The binder covers a largely hydrophobic surface of a Flavobacterium DUF2750 domain-containing protein, formed by two helical stretches, a short run of strand and neighbouring loops with exposed backbone. All structures and changes in binding described here are computed predictions, not laboratory measurements.

Target sequence: MQTFKVGDCWSVKNVSESYILVTRIDDVGNNRVVHVSYWDNQEREVLHLPISIEKFISSVKNKIGEKKVPKENLEAILVWQEDLGGVWDIEINEIIDITFSTINFEDMDLDSADLQS

Starting binder, a nanobody (VHH): EVQLVESGGGLVQPGGSLRLSCAASDYISSFNVVGWYRQAPGKGREFVAAIVIGVYTNYADSVKGRFTISRDNSKNTVYLQMNSLRAEDTAVYYCAALRVTDDIKVYWGQGTQVTVSS

Numbering is sequential along each chain and follows no antibody scheme. At the start, binder N32, V52, I53 and V100 gather around target W88. Binder V55 rests on the helix carrying target A76 and V79, while the framework's R71 forms a salt bridge with target D83. Each variant is made from, and compared with, the best design so far, called the template. All mutations are in the binder.

## Variant 1: G54K

The verdict on G54K is reduced predicted binding. In CDR2, G54 only grazes target H48, P50 and W80. The variant cannot be placed reliably, so its contacts are unknown, but a long, charged side chain may be hard to accommodate where glycine has none.

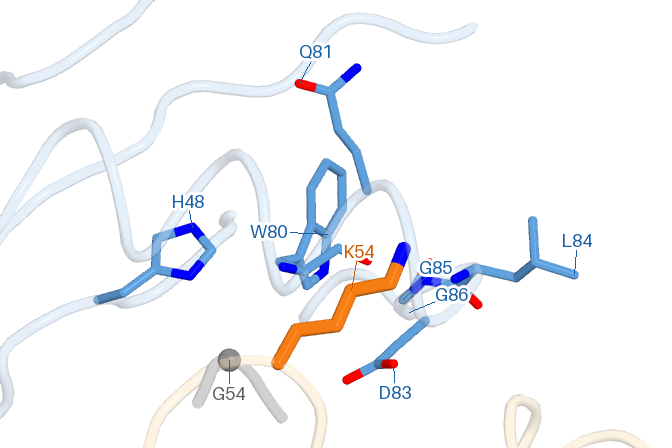
G54K laid onto the template's pose near target H48, W80 and D83, with the old residue gray, the new one orange and the target blue. In every panel, a dashed line is a polar contact in that particular model; some don't hold up in repeat predictions, and the text doesn't count them.

## Variant 2: I53Y/Y56G

Predicted affinity for I53Y/Y56G is compromised. In the template's CDR2, I53 lies against target P50, G86 and W88, and Y56 against target V46 and T99. No dependable pose emerges. Crowding at 53 and loss of the ring at 56 are both plausible causes.

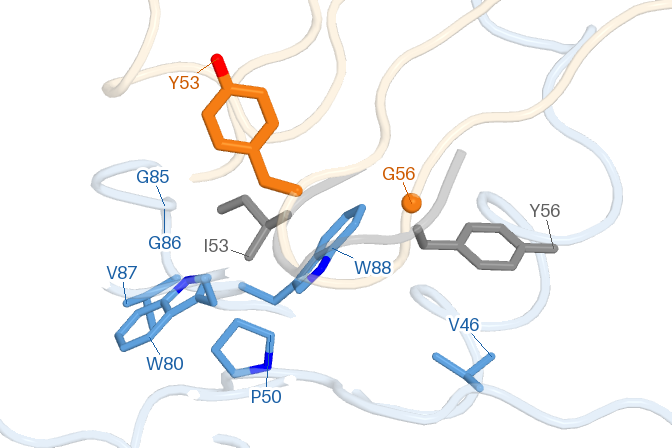
I53Y/Y56G with target V46, P50, G86 and W88.

## Variant 3: N32A/Y56S/I104D

With N32A/Y56S/I104D in place, modelled binding is weaker than for the template. The mutations shorten CDR1's N32, which leans on target W88, remove the Y56 ring, and put a charge where CDR3's I104 brushes target I98. Any of these could erode packing, but the variant's placement is too uncertain to tell.

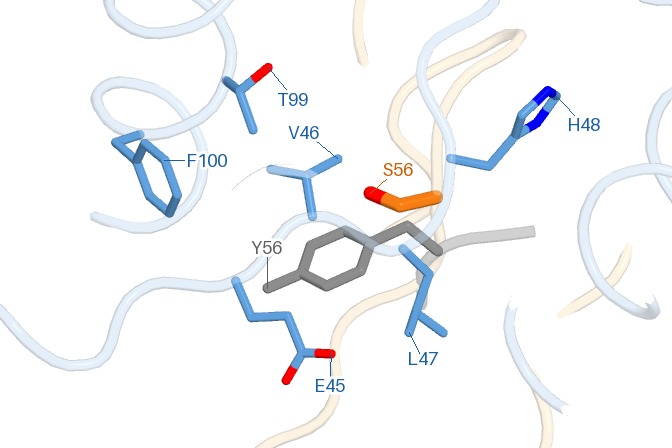
Y56S with target V46, H48 and T99.

## Variant 4: S29D/L98T

Set against the template, S29D/L98T is predicted to bind worse. S29 in CDR1 hydrogen-bonds to the backbone of target L84, and L98 in CDR3 meets target I98. The variant has no trustworthy pose. Aspartate might be repelled by nearby target D83, and threonine offers less hydrophobic surface than leucine. The starting design remains the template.

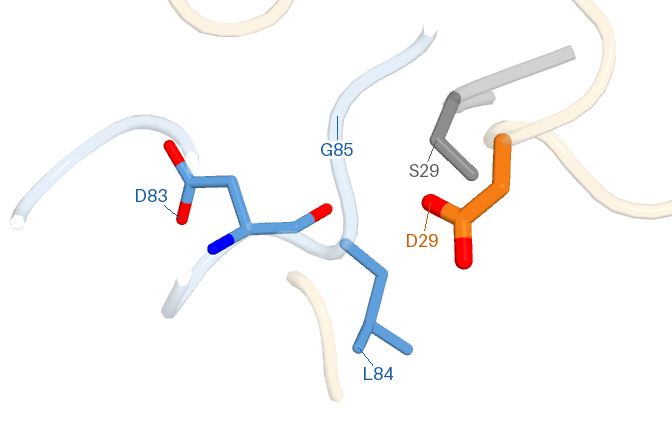
S29D laid onto the template's pose beside target D83, L84 and G85.

## Variant 5: S29N/V33I/V106T

With S29N/V33I/V106T, the binder is expected to hold the target more tightly. N29 keeps the hydrogen bond to the backbone of target L84. Also in CDR1, V33 only skims target W88 and I98, whereas the longer I33 settles against target T102. In CDR3, T106 gives up valine's faint contact with target M108. The added packing may explain the gain, though this variant cannot separate the mutations. All three enter the template.

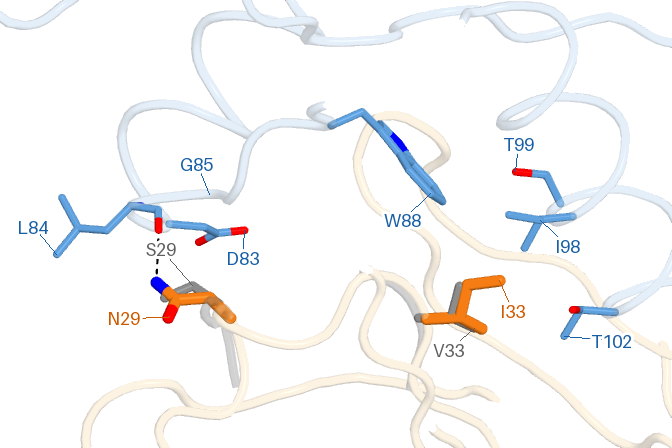
S29N and V33I with target L84, W88, I98 and T102.

## Variant 6: N58Y

For N58Y, the computed consequence is a gain in binding. At this CDR2 position, asparagine reaches only target I103, while tyrosine spreads across target T99, F100 and I103. A broad aromatic ring probably covers this mostly nonpolar helix face better than a small amide does. N58Y is carried forward.

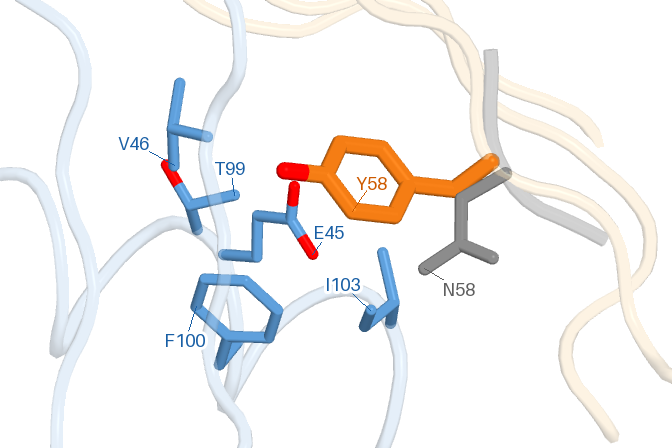
N58Y with target T99, F100 and I103.

## Variant 7: I53L/I104R

The prediction for I53L/I104R is greatly reduced binding. L53 keeps target P50, G86 and W88 and adds a backbone-to-backbone hydrogen bond with G86, but loses target V87. R104 lies against target I98, as isoleucine does in the template. The pose shifts, however: binder Y37 loses its hydrogen bond to the backbone of target T102, and binder V52 and V55 leave target T99 and V79, respectively. These scattered losses may outweigh the new bond.

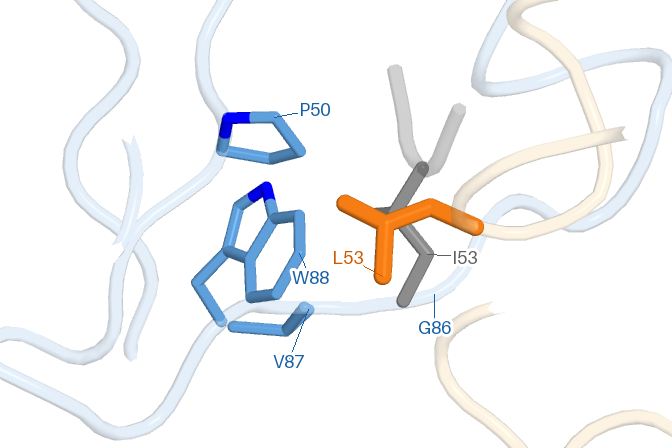
I53L with target P50, G86, V87 and W88.

## Variant 8: G54L

Modelled affinity for G54L is severely compromised. Leucine exchanges glycine's glancing contacts with target H48, P50 and W80 for packing against target G85. Meanwhile, binder I53 loses target V87, and binder N73 loses its hydrogen bond to the backbone of target D83. In this template, the extra bulk seems to come at the expense of neighbouring contacts.

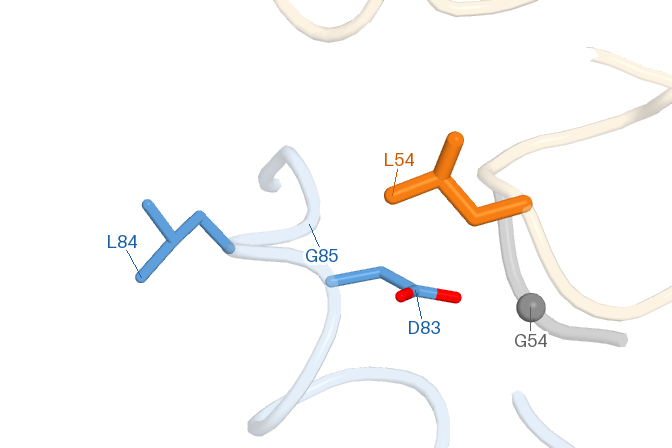
G54L near target D83, L84 and G85, with the template laid onto the new pose.

## Variant 9: G54Y/Y58E/D102K

With G54Y/Y58E/D102K in place, predicted binding is far weaker. No reliable complex is available to explain it. A ring at 54 may crowd CDR2, and glutamate at 58 replaces the ring covering target T99, F100 and I103 with a charge. D102, in CDR3, has no persistent target contact to lose.

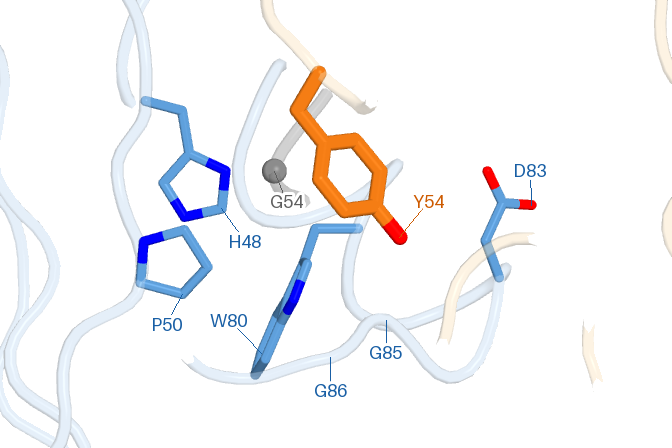
G54Y with target H48, P50 and W80.

## Variant 10: I33V

Compared with the template, I33V is predicted to bind worse. This reversion isolates one mutation from variant 5, and it reduces packing against target T102 to a light touch. Binder Y58 also loses target F100, and binder L98 loses target I98. Binder Y56 gains packing and a backbone hydrogen bond at target H48, apparently without making up the difference. Isoleucine's extra carbon seems to help seat the binder on the helix, and I33 stays.

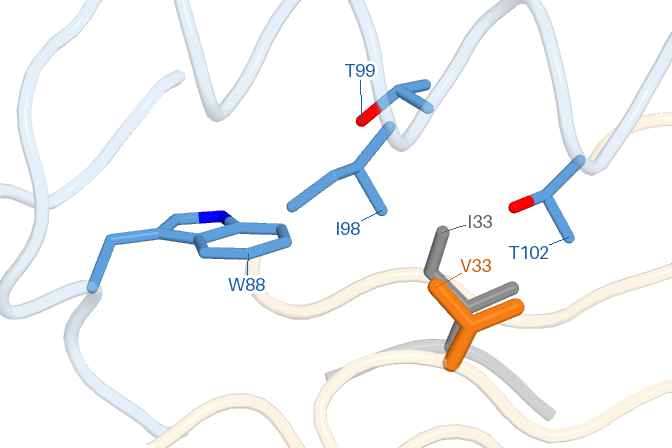
I33V with target W88, I98 and T102.

## Variant 11: G54D

With G54D, the binder is expected to hold the target much less tightly. Glycine's place beside target H48, P50 and W80 now goes to a carboxylate, and no convincing pose results. The cost of burying that charge, or repulsion from target D83, could be responsible.

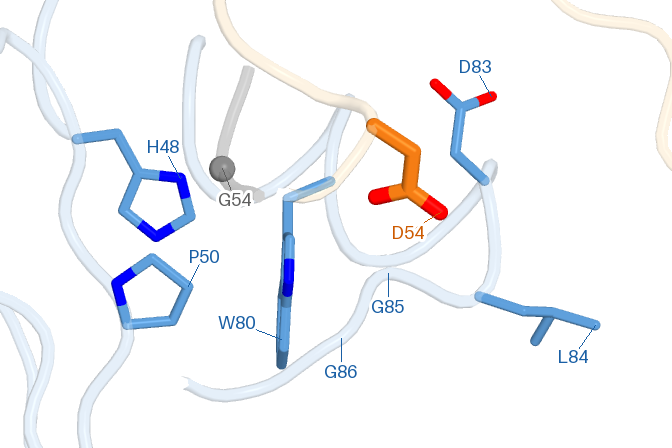
G54D laid onto the template's pose near target H48, W80 and D83.

## Variant 12: I33V/Y56D/T106I

For I33V/Y56D/T106I, the computed result is a large loss of binding. In the template, I33 meets target T102, Y56 rests on target L47, and T106 lightly touches target M108, D109 and S112. The new contacts cannot be assigned with confidence. I33V is already unfavorable alone, and an aspartate beside the target's leucine may add to the cost.

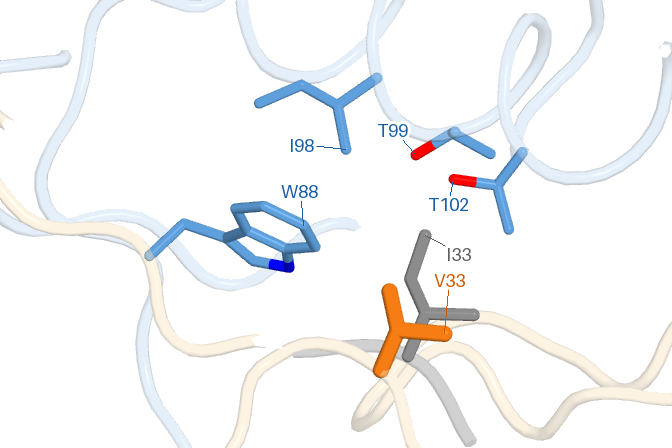
I33V with target W88, T99 and T102.

## Variant 13: G54L/Y56S

The verdict on G54L/Y56S is improved predicted binding. Where glycine makes only marginal contact, L54 lies against target D83 and G85. S56 trades tyrosine's packing against target L47 for a hydrogen bond to the backbone of target H48. Binder R71 gains packing against target D83, although binder I53 and V55 lose target V87 and V79, respectively.

G54L alone is strongly unfavorable on this same template, so the outcome depends on position 56. Perhaps the smaller serine gives CDR2 room to accommodate leucine. Y56S is not tested alone, and the pair enters the template together.

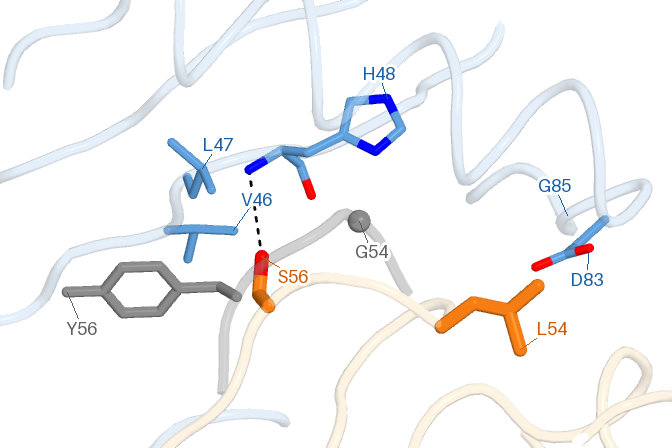
G54L/Y56S near target H48, D83 and G85, with the previous template laid onto the new pose.

## Variant 14: N32P/I33T/Y58F

Predicted affinity for N32P/I33T/Y58F falls sharply. P32 keeps target W88 and adds T99, while T33 swaps packing against target T102 for a hydrogen bond to the backbone of target T99. F58 retains target F100 and I103 and touches E45, but lacks tyrosine's hydrogen bond to the E45 backbone.

The binder moves, making new contacts with target F100, T102 and I103. At the same time, binder N29 loses its hydrogen bonds to the backbone of target D83 and L84, and binder I53 loses target P50. The added helix contacts appear not to replace those anchors.

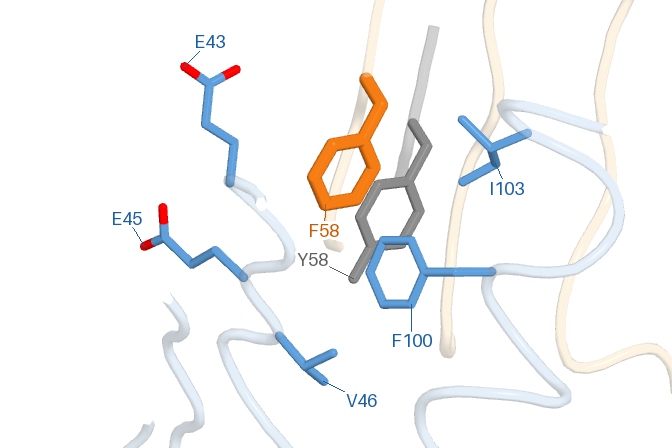
Y58F with target E45, F100 and I103.

## Variant 15: V55L

With V55L in place, modelled binding is much weaker than for the template. In CDR2, V55 now sits against target A76 and W80. Leucine keeps A76 but meets target V79 instead of W80, and binder L54 loses target D83. The site appears sensitive to shape even when the side chain stays hydrophobic.

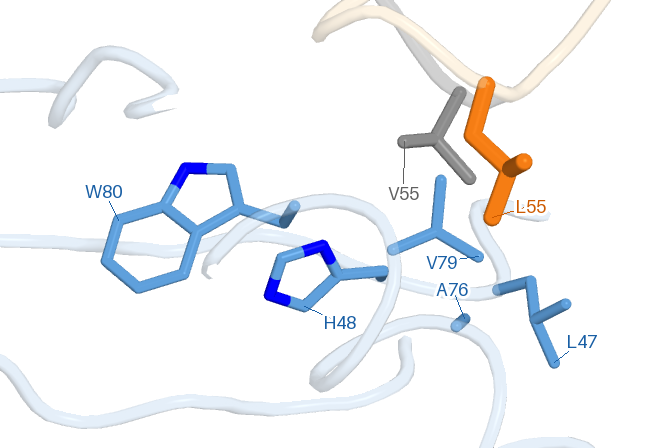
V55L with target A76, V79 and W80.

## Variant 16: V55Y

Against the template, V55Y is predicted to bind far worse. Tyrosine reaches target L47, A76 and V79 but, like leucine, gives up target W80. Both results suggest that compact valine fits this helix better than a larger residue.

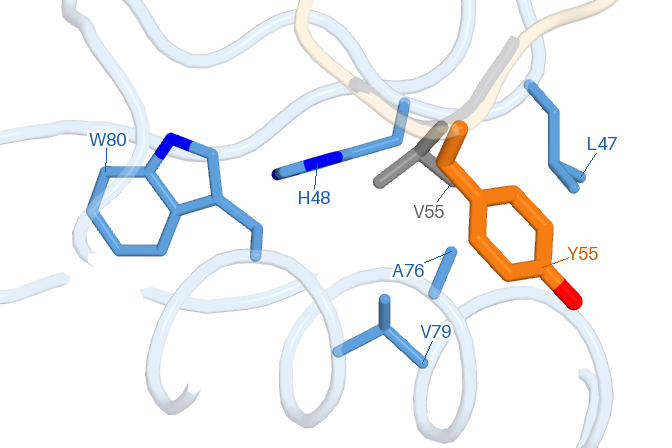
V55Y with target L47, A76, V79 and W80.

## Variant 17: K105W

With K105W, the binder is expected to bind far less strongly. Neither side chain at this CDR3 position makes lasting contact with the target, so direct contacts do not explain the result. Elsewhere, binder N29 and N73 lose hydrogen bonds to the backbone of target L84 and D83, and binder V55 loses target W80. Binder Y27, L54 and S56 gain contacts with target D83, W80 and L47, respectively. An indirect effect through loop shape is possible.

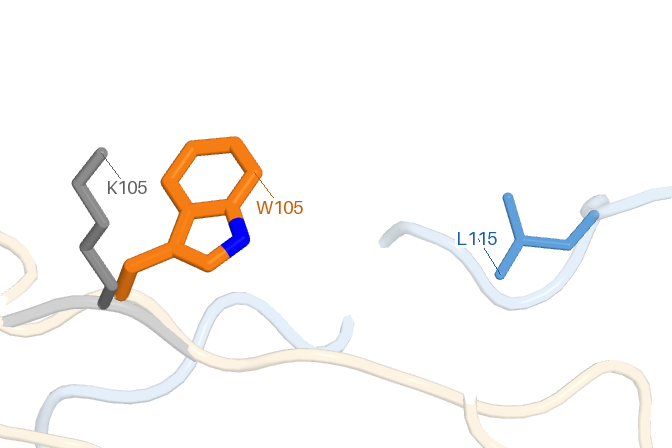
K105W with target L115.

## The resulting design

The best design is variant 13, carrying S29N/V33I/G54L/Y56S/N58Y/V106T. It is predicted to bind far better than the starting nanobody, with moderate confidence in the modelled interface.

Final sequence: EVQLVESGGGLVQPGGSLRLSCAASDYINSFNIVGWYRQAPGKGREFVAAIVILVSTYYADSVKGRFTISRDNSKNTVYLQMNSLRAEDTAVYYCAALRVTDDIKTYWGQGTQVTVSS

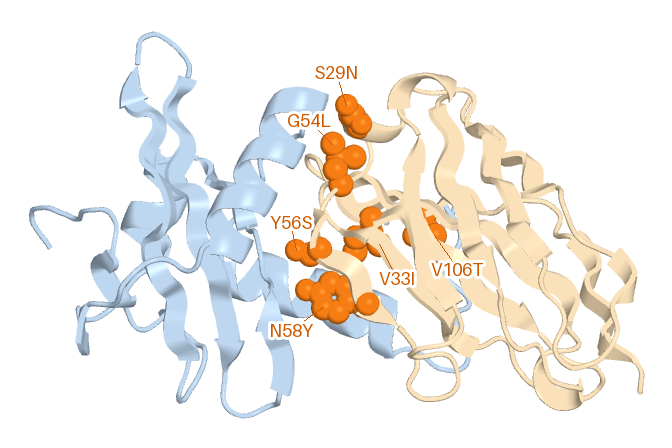
The whole final complex, with the target pale blue, the binder pale orange and side chains that differ from the start as orange spheres.

## What this target wants

The predictions favor closely fitted nonpolar side chains bordered by hydrogen bonds to the target's backbone. Binder N32, I53 and V100 surround target W88, and binder V100 and I104 cover target I98. Along that helix, isoleucine is preferred to valine at binder position 33, and tyrosine to asparagine at 58. Binder N29, R71 and N73 supply polar contacts around target D83 and L84, though their individual contributions are untested.

In CDR2, the predictions favor compact valine at 55, and leucine at 54 when paired with a small, hydrogen-bonding serine at 56. They disfavor larger residues at 55, tryptophan at 105, and lysine, aspartate or leucine at 54 while Y56 remains. Every variant that introduces a charged residue also fares worse, although most carry other mutations. New contacts that come with a shifted pose and the loss of existing anchors bring no predicted benefit here.